Target, acylphosphatase from Bifidobacterium longum: MRQSANLVRKHIVVTGLVQGVGFRYFTVTQARRLGVQGWVRNCRDGSVELEAQGSSDAVQALVEQLAIGPRWSEVSHVAVHDMPIIDETARAFGVRQ

Starting antibody Fv: VH: QVQLVQSGAEVKKPGASVKVSCKASGYNFTTYSIHWVRQAPGQGLEWIGYIFDIEDTPYYNQKFKNRVTMTRDTSTSTAYMELSRLRSEDTAVYYCARIYMSDFRTPDDMDIWGQGTTLTVSS VL: DIQMTQSPSSLSASVGDRVTITCKASQSLDKYGKKYLNWYQQKPGKAPKLLIYAASTLQSGVPSRFSGSGSGTDFTLTISPVQAEDFATYYCQQGLKLPLTFGAGTKLELK

In silico complex, binder last:
């Protein structure tokens, strides 16, 4: 079995009108469709924070979806930073409290 | 046999609170948001807010923000709306309705409504 | 907030007539190539019933005598031919932005 190429992990913070509009469920739905592992949560400052791990193409596709957001959201900014890969092979993408 | 069944009529005095229940059956409760809409006698429809997902992060119409609390119990497939500091103008029929939370860009609609809960607020 | 203006507020019709109800939004309801406008029917003492979503798509079980059209800010519900069971109040509703908002309603009465 060959190792996955271009595996990346990103820390992502989404700001704007992004809480209370289904953003976390939207994120989970998109991440699972794209085969991306990680987690998403609401922050006290009103932002949505996530970590996303998968192929470079899948994580980029997720970031593009987050920049648009669900229909009732108004996304102002998506901050993306690289981070070290971790072992996520047994976990589906989910909401973290 | 998808349905939303609401709790019965309420009579309250000004300053009191009311809690209306909305029990869902026949579908996957966690894939739909629950919206609350009211209708004063002889008037149109007014959206109060909604609750979605087990995360319990409701969104309220600003008009009601400090007086309304929406909660849900996924284990019983039941949503709740509590309205406090009641006024006579809160007299209305209160409906729950569902919206499917698909890709969140598909035009969605309130396809199933509860039967309504009549609230009368009078001295 | 998106304001929804419905006209007329009431109209009278006979069975067999063609009726048209209009709905105007204070801003466009077109986004993502889709139209965020719904129509509901409400009879006295009953909850609203979905007739049309996405401006023109009939809900399952709704007769084809109901049709919806329009885009942008201007939308139309047409009933042709009117049947006895169609005498009710009709509401448009936008689903694009929170708070969700409804038109004031159009009461269709038997002439």
């Amino acid at each position: 079995m060959r190792q996955s190429a271009n595996l990346v992990r990103k820390h992502i913070v989404v700001t704007g009108l992004v809480q209370g509009v289904g953003f976390r469920y939207f994120t989970v739905t998109q991440a699972r469709r794209l085969g991306v592992q990680g987690w998403v949560r609401n922050c006290r400052d009103g932002s949505v924070e996530l970590e996303a791990q998968g192929s470079s193409d899948a994580v980029q596709a997720l970031v593009e979806q987050l920049a648009i957001g669900p229909r009732w959201s108004e996304v102002s900014h998506v901050a993306v930073h690289d981070m070290p890969i971790i072992d996520e092979t047994a976990r589906a993408f989910g909401v973290r409290q | 046999q998808v349905q939303l069944v609401q709790s019965g009529a309420e009579v309250k005095k000004p300053g009191a609170s009311v809690k209306v229940s909305c029990k869902a059956s026949g579908y996957n409760f966690t894939t739909y948001s629950i919206h609350w809409v009211r209708q004063a006698p002889g008037q149109g429809l007014e959206w109060i807010g909604y609750i979605f997902d087990i995360e319990d992060t409701p969104y309220y119409n600003q008009k009601f923000k400090n007086r309304v609390t929406m909660t849900r119990d996924t284990s019983t497939s039941t949503a709740y709306m509590e309205l406090s500091r009641l006024r006579s103008e809160d007299t209305a029929v209160y409906y729950c309705a569902r919206i499917y939370m698909s890709d969140f860009r598909t035009p969605d609609d309130m396809d199933i409504w509860g039967q309504g809960t009549t609230l009368t607020v009078s001295s | 907030d998106i304001q929804m203006t419905q006209s007329p507020s009431s109209l009278s019709a006979s069975v067999g007539d063609r009726v048209t109800i209009t709905c105007k939004a204070s801003q466009s309801l077109d986004k993502y190539g889709k139209k965020y406008l719904n129509w509901y029917q409400q009879k006295p003492g009953k909850a609203p019933k979905l007739l049309i979503y996405a401006a023109s798509t009939l809900q399952s079980g709704v007769p084809s005598r109901f049709s919806g059209s329009g885009s942008g800010t201007d939308f139309t519900l047409t009933i042709s031919p009117v049947q006895a069971e169609d005498f009710a109040t009709y509401y448009c509703q936008q689903g694009l932005k929170l708070p969700l908002t409804f038109g004031a309603g159009t009461k269709l009465e038997l002439k």

The site centers on two target loops, one carrying Gly20 to Gly22 and the other Gly69 to Trp72, together with the helical residues Arg24, Tyr25, Phe26, Gln65 and Ile68. Target residues have no prefix. Binder residues take H: or L: for the heavy or light chain and are numbered sequentially along each chain.

At the start, both chains pack around Trp72. CDR-H2 faces the stretch from Gly20 to Tyr25, CDR-H3 reaches from Tyr25 across to Gln65 and Arg71, and CDR-L1 lays tyrosines against Arg71.

All structures and effects on binding here are computed, and none is measured. Each mutant is built on and compared with the reference, the best design so far.

## Mutant 1

H:His35→Tyr/H:Phe104→Ile ranks lower than the starting design. In the reference, H:His35 lies against Trp72, while H:Phe104 covers Gly22, Tyr25, Phe26 and Pro70 and hydrogen-bonds through its backbone to Arg71. The mutant cannot be placed reliably. Tyrosine may crowd Trp72, or isoleucine may cover the aromatic patch poorly, but the two effects cannot be separated.

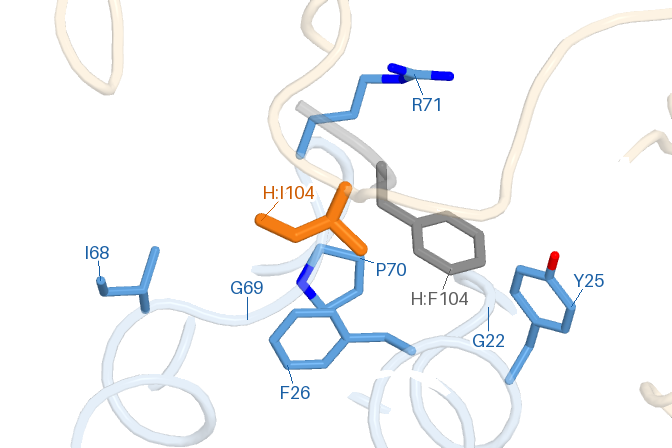
H:Phe104→Ile near Tyr25, Phe26, Pro70 and Arg71, with the old side chain gray, the new one orange and target residues blue. Dashes in these pictures mark polar contacts in a single prediction; a bond that most other predictions lack is treated as absent in the text.

## Mutant 2

Predicted affinity decreases with H:Arg105→Glu. This CDR-H3 arginine rests on Ile68 and hydrogen-bonds to Gln65 and the Gly69 backbone. Glutamate is shorter and cannot donate hydrogen bonds, a plausible cause, although the mutant's binding mode is uncertain.

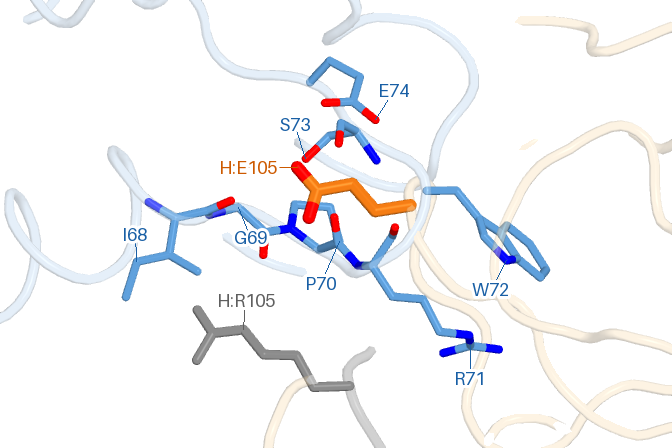
H:Arg105→Glu overlaid on the reference pose, near Ile68, Gly69 and Arg71.

## Mutant 3

H:Tyr50→Arg is predicted to be neutral and is not kept. Like the CDR-H2 tyrosine, arginine hydrogen-bonds to the Gly20 backbone and lies against Trp72, suggesting that a long side chain with a donor at its tip suffices. Around Arg71, the H:Asp108 salt bridge and a bond from the H:Phe104 backbone disappear, while a bond from the H:Asp108 backbone forms.

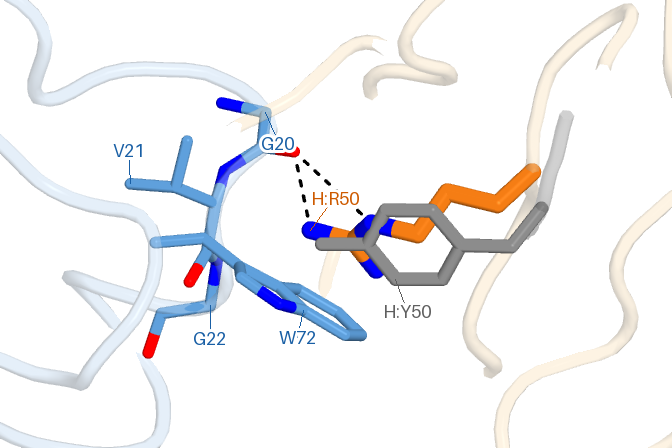
H:Tyr50→Arg with Gly20, Val21, Gly22 and Trp72.

## Mutant 4

L:Leu98→Tyr is expected to hurt badly. The CDR-L3 leucine forms part of the wall around Trp72. No dependable pose emerges with tyrosine, whose longer, rigid side chain and polar tip may not fit beside the indole ring.

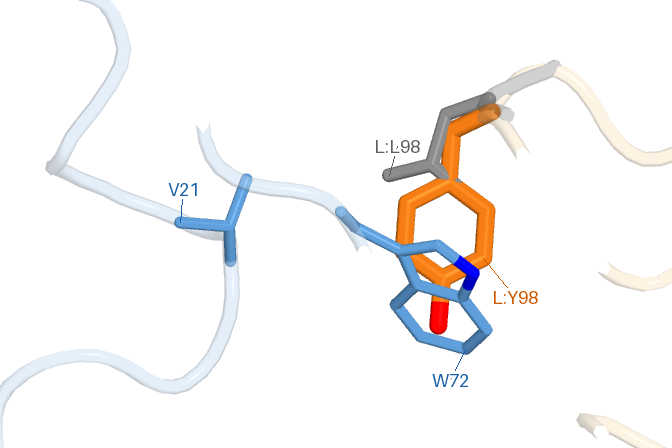
L:Leu98→Tyr overlaid on the reference pose, beside Val21 and Trp72.

## Mutant 5

With L:Gly95→Met, predicted affinity is essentially unchanged, and glycine stays. This CDR-L3 position hydrogen-bonds to Trp72 through its backbone both before and after the swap, which probably explains why an added side chain matters little. Elsewhere, H:Arg105 loses its bond to the Gly69 backbone.

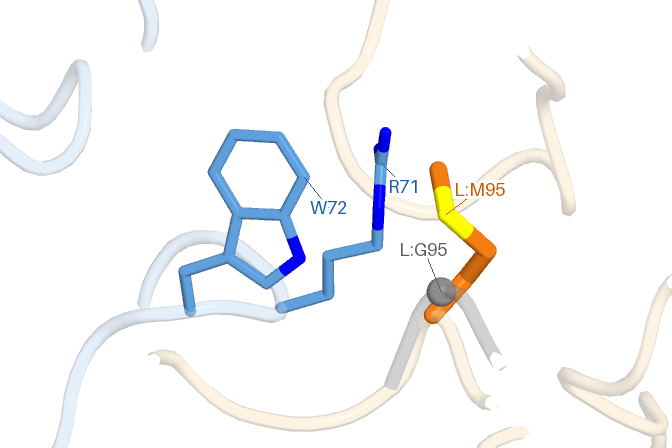
L:Gly95→Met next to Arg71 and Trp72.

## Mutant 6

H:Tyr59→Asp/H:Asp108→Ser/L:Leu100→His is predicted to be deleterious. In the reference, H:Tyr59 covers Gly20 and Val21, H:Asp108 forms a salt bridge with Arg71, and L:Leu100 touches Trp72. The swaps make two packing residues more polar and remove the charge facing Arg71. Any of them could be responsible, and there is no reliable model of the new contacts.

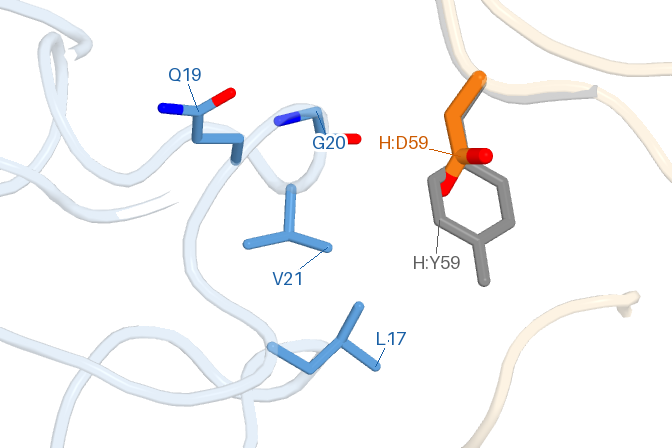
H:Tyr59→Asp on the reference pose, with Leu17, Gln19, Gly20 and Val21.

## Mutant 7

H:Thr57→Ala/L:Tyr36→Phe/L:Leu98→Asp ranks far lower. The original residues respectively graze Gly20, lean on Arg71 and pack against Trp72, while the mutant's placement is uncertain. A carboxylate beside the indole is the likeliest problem, given the sensitivity of L:Leu98 in mutant 4, but the other swaps may contribute.

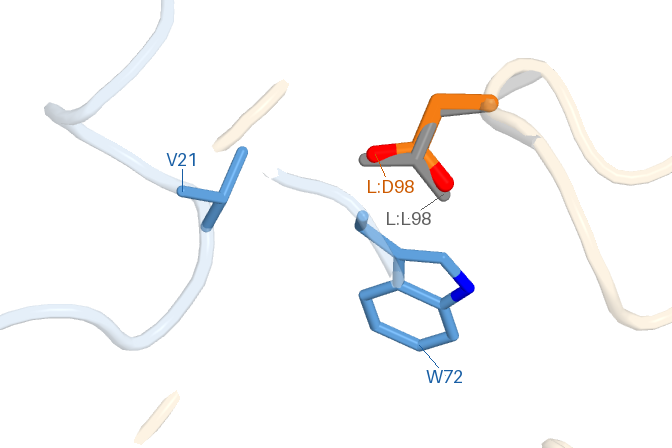
L:Leu98→Asp on the reference pose, beside Val21 and Trp72.

## Mutant 8

For H:Phe52→Arg/H:Asp103→Tyr, predicted affinity decreases sharply. H:Phe52 in CDR-H2 sits against Tyr25, whereas H:Asp103 in CDR-H3 only brushes Phe26. The mutant yields no trustworthy complex. Arginine may bring positive charge too close to Arg24, or the new tyrosine may crowd that helix.

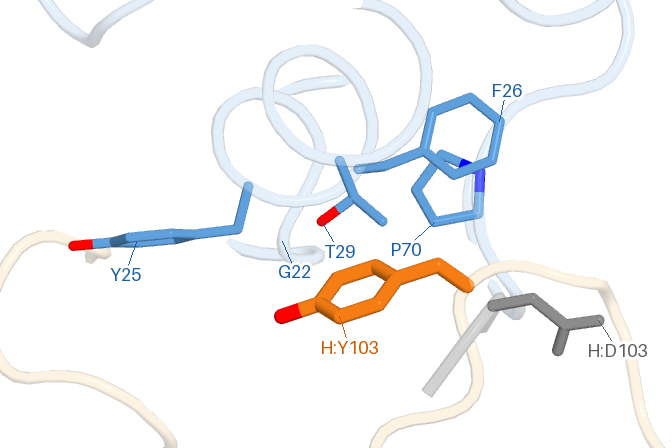
H:Asp103→Tyr with Tyr25, Phe26, Thr29 and Pro70.

## Mutant 9

With H:Asp103→Arg, predicted affinity increases greatly, and this mutant becomes the reference. The aspartate has only a marginal contact with Phe26 and the arginine has no persistent partner, so direct contacts do not explain the gain.

Its neighbors do change. H:Ser102 now packs against and hydrogen-bonds to Tyr25, and H:Phe104 reaches Thr29 while giving up a backbone bond to Arg71. Farther off, H:Tyr59 leaves Val21. The swap may act by changing how CDR-H3 settles on the helix.

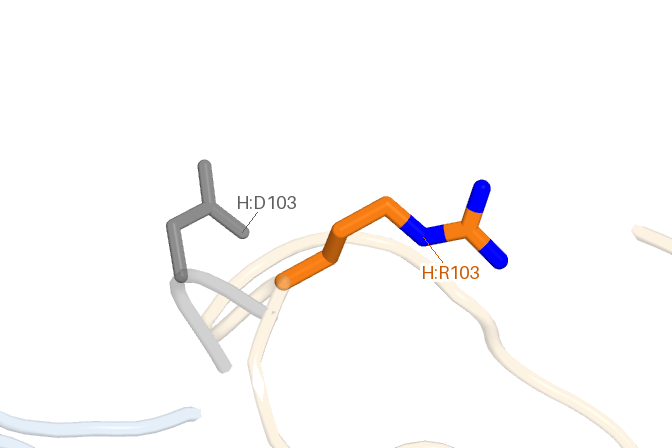
H:Asp103→Arg, with no target residue near enough to show.

## Mutant 10

H:Ile54→Ala/H:Asp108→Leu is predicted to be strongly deleterious. In the current reference, H:Ile54 has no lasting contact with the target and H:Asp108 only skims Arg71. Such light contacts do not account for the loss, and the mutant has no reliable pose. Leucine may be unwelcome near the charge of Arg71, or either swap may disturb its loop.

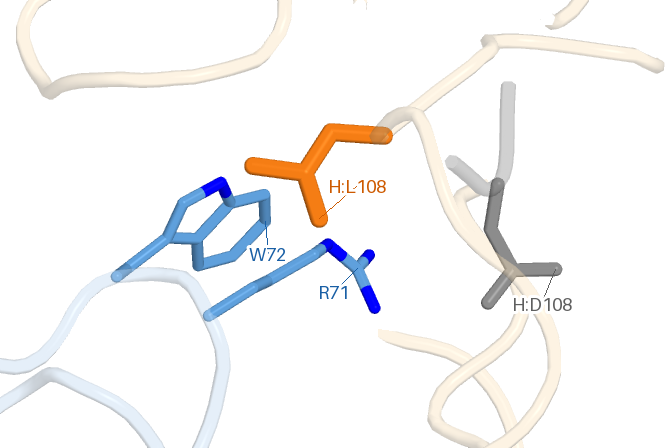
H:Asp108→Leu overlaid on the reference pose, near Arg71 and Trp72.

## Mutant 11

H:Asp53→Ile/H:Ser102→Gly ranks higher, and both swaps enter the reference. H:53 makes no stable target contact with either residue. Glycine at H:102 gives up the serine's hydrogen bond and most of its packing with Tyr25, and a salt bridge between L:Lys97 and Glu74 also goes.

In exchange, H:Glu55 packs against Tyr25 and hydrogen-bonds to the backbones of Arg24 and Tyr25. These lie in the first turn of a helix, where free amide groups suit a carboxylate. Either swap might help the glutamate settle there.

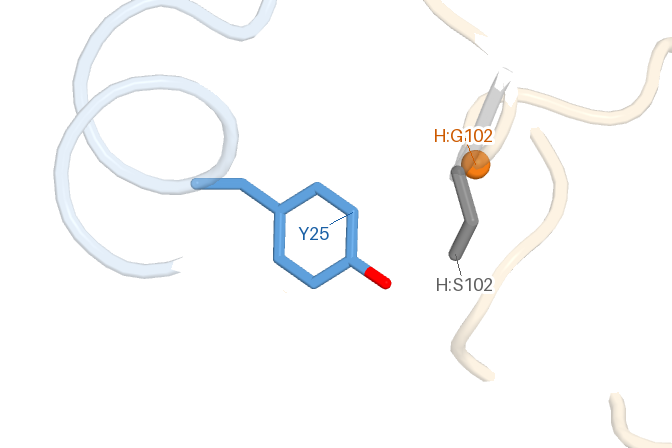
H:Ser102→Gly beside Tyr25.

## Mutant 12

H:Phe52→Val/H:Asp109→Ala/L:Leu96→Ala is expected to help, and all three swaps are carried forward. Valine keeps the phenylalanine's contact with Gly22 but not with Tyr25. Both before and after, H:109 has no consistent target partner and L:96 merely grazes Arg71 and Trp72.

H:Glu55 gains a bond to the Phe23 backbone and another from its own backbone to Arg24, though it stops packing against Tyr25. H:Tyr59 reaches Leu17, while the backbones of H:Thr106 and H:Asp108 release Arg71. A smaller residue at H:52 may let CDR-H2 fit the helix end more closely, but no single swap can be credited.

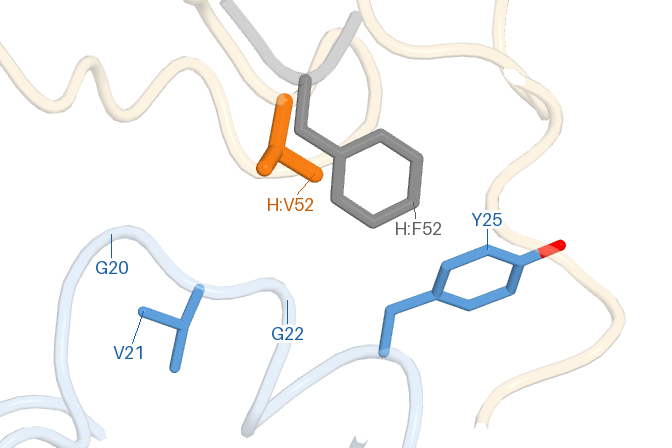
H:Phe52→Val with Gly20, Val21, Gly22 and Tyr25.

## Mutant 13

Predicted affinity decreases steeply with H:Arg105→Val. In this reference the arginine lies across Phe26 and Ile68, bonding to the Gln65 side chain and the backbones of Gln65 and Gly69. The mutant cannot be positioned with confidence. Like glutamate in mutant 2, valine lacks the reach and the donor groups that this spot appears to need.

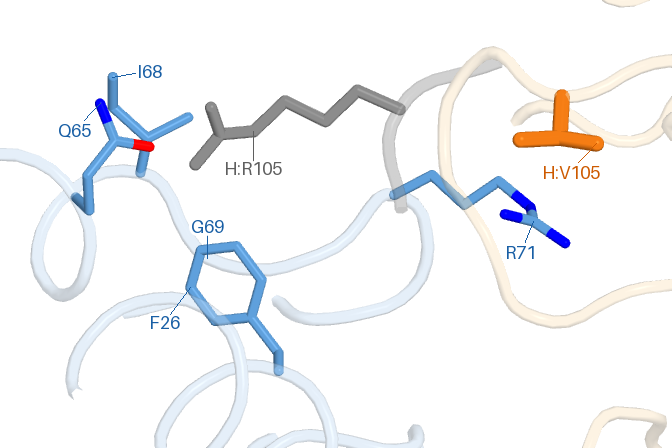
H:Arg105→Val on the reference pose, with Phe26, Gln65, Ile68 and Gly69.

## Mutant 14

H:Thr57→Tyr ranks about level with the reference and is not adopted. Both residues pack against Gly20, but threonine hydrogen-bonds to Arg24, whereas tyrosine bonds to and rests on Gln19. H:Glu55 trades its bond to the Gly22 backbone for a salt bridge with Arg24, and H:Tyr59 leaves Leu17. The gains and losses seem to cancel.

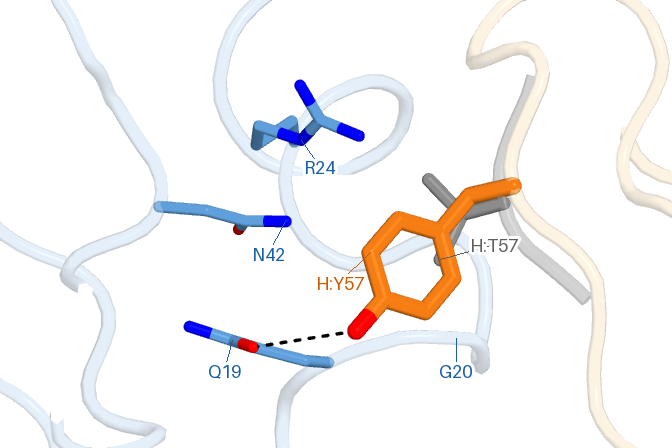
H:Thr57→Tyr among Gln19, Gly20, Arg24 and Asn42.

## Mutant 15

H:Ile99→Trp/H:Arg105→Gln is expected to hurt severely. Tryptophan keeps the isoleucine's contact with Trp72, but glutamine holds none of the arginine's contacts with Phe26, Gln65, Ile68 or Gly69. H:Thr57 also loses Gly20 and Arg24, H:Glu55 exchanges its Gly22 bond for an Arg24 salt bridge, and H:Asp108 gains packing with Arg71. Losing the arginine is the likely main cause, in line with mutants 2 and 13, though added bulk at H:99 may also count.

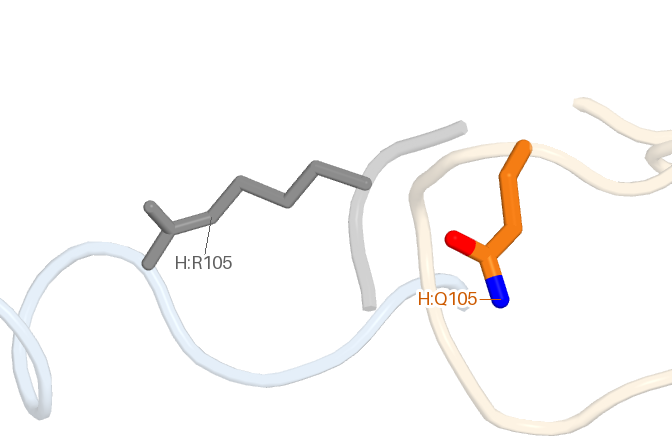
H:Arg105→Gln with the reference binder overlaid on the new pose and no target residue close enough to show.

## Mutant 16

H:Ile54→Leu/H:Thr57→Tyr ranks lower. H:Ile54 lies against Tyr25 in this reference, as does its replacement. Tyrosine again keeps Gly20 and engages Gln19 in place of Arg24, and H:Glu55 gains the Arg24 salt bridge. However, H:Val52 loses Gly22 and H:Met101 loses Tyr25. Since the tyrosine alone is predicted to be neutral, the leucine's different branching probably loosens nearby packing, by itself or in combination.

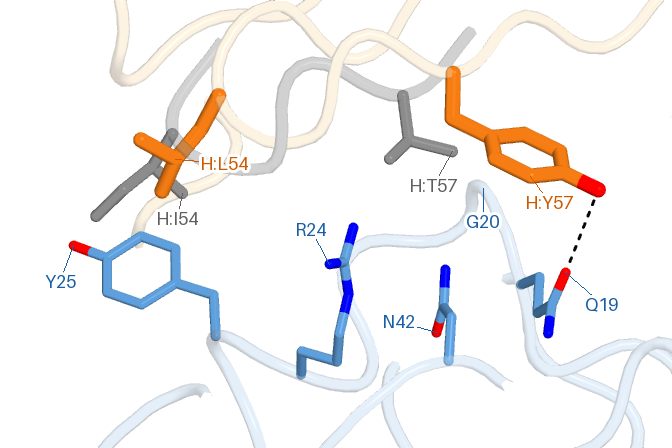
H:Ile54→Leu/H:Thr57→Tyr with Gln19, Gly20, Arg24 and Tyr25.

## Mutant 17

H:Thr57→Ile/H:Phe104→Arg is predicted to be highly deleterious. In the reference, H:Thr57 contacts Gly20 and Arg24, while H:Phe104 nestles among Tyr25, Phe26, Thr29 and Pro70 and pairs backbones with Arg71. The mutant adopts a different pose, with isoleucine against Val28, Gly94 and Val95 of the target and arginine lacking any stable partner. A charge probably suits the phenylalanine's nonpolar patch poorly, although the swaps are not tested separately.

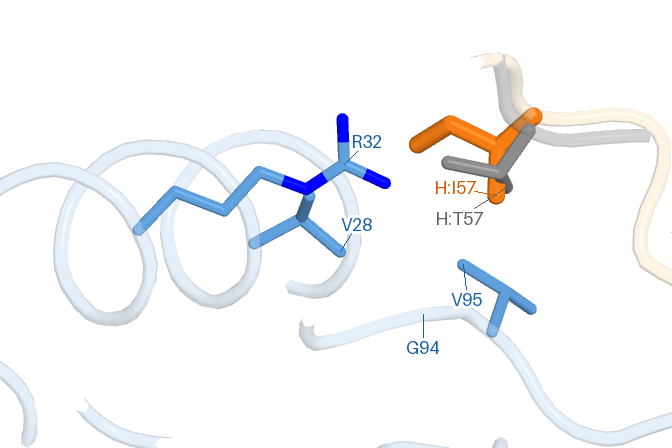
H:Thr57→Ile with the reference binder overlaid on the new pose, near target residues Val28, Arg32, Gly94 and Val95.

## Final design

Mutant 12 is the overall best. It ranks far higher than the start, has a confidently predicted interface, and carries H:Phe52→Val/H:Asp53→Ile/H:Ser102→Gly/H:Asp103→Arg/H:Asp109→Ala/L:Leu96→Ala.

Final sequence: VH: QVQLVQSGAEVKKPGASVKVSCKASGYNFTTYSIHWVRQAPGQGLEWIGYIVIIEDTPYYNQKFKNRVTMTRDTSTSTAYMELSRLRSEDTAVYYCARIYMGRFRTPDAMDIWGQGTTLTVSS VL: DIQMTQSPSSLSASVGDRVTITCKASQSLDKYGKKYLNWYQQKPGKAPKLLIYAASTLQSGVPSRFSGSGSGTDFTLTISPVQAEDFATYYCQQGAKLPLTFGAGTKLELK

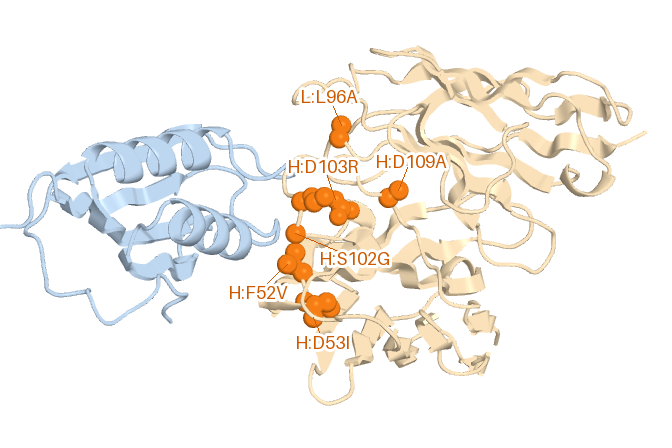
The whole final complex, with the target pale blue, the binder pale orange and side chains that differ from the start as orange spheres.

## What the target wants

The predictions favor a CDR-H3 with an aromatic ring at H:104 for the patch formed by Tyr25, Phe26, Thr29 and Pro70, and arginine at H:105 to span Ile68 and donate bonds to Gln65 and Gly69. Arginine is also strongly preferred to aspartate at H:103, apparently for indirect reasons.

Trp72 is best served by a close, mostly nonpolar enclosure of H:His35, H:Tyr50, H:Ile99, H:Met101, L:Leu98 and L:Leu100, with the clearest evidence for leucine at L:98. Arg71 is met by backbone hydrogen bonds, the rings of L:Tyr32 and L:Tyr36, and an acid at H:108. In CDR-H2, the higher-ranked models place H:Glu55 on the backbone from Gly22 to Tyr25, flanked in the best by valine at H:52 and isoleucine at H:54, though the glutamate itself is never varied.

Arginine at H:50, tyrosine at H:57 and methionine at L:95 are each tolerated without predicted gain. The predictions argue against shorter or acidic residues at H:105 and a bulky ring at L:98. Less directly, the combined swaps also warn against losing the ring at H:104, removing the acid at H:108 or putting a negative charge beside Trp72.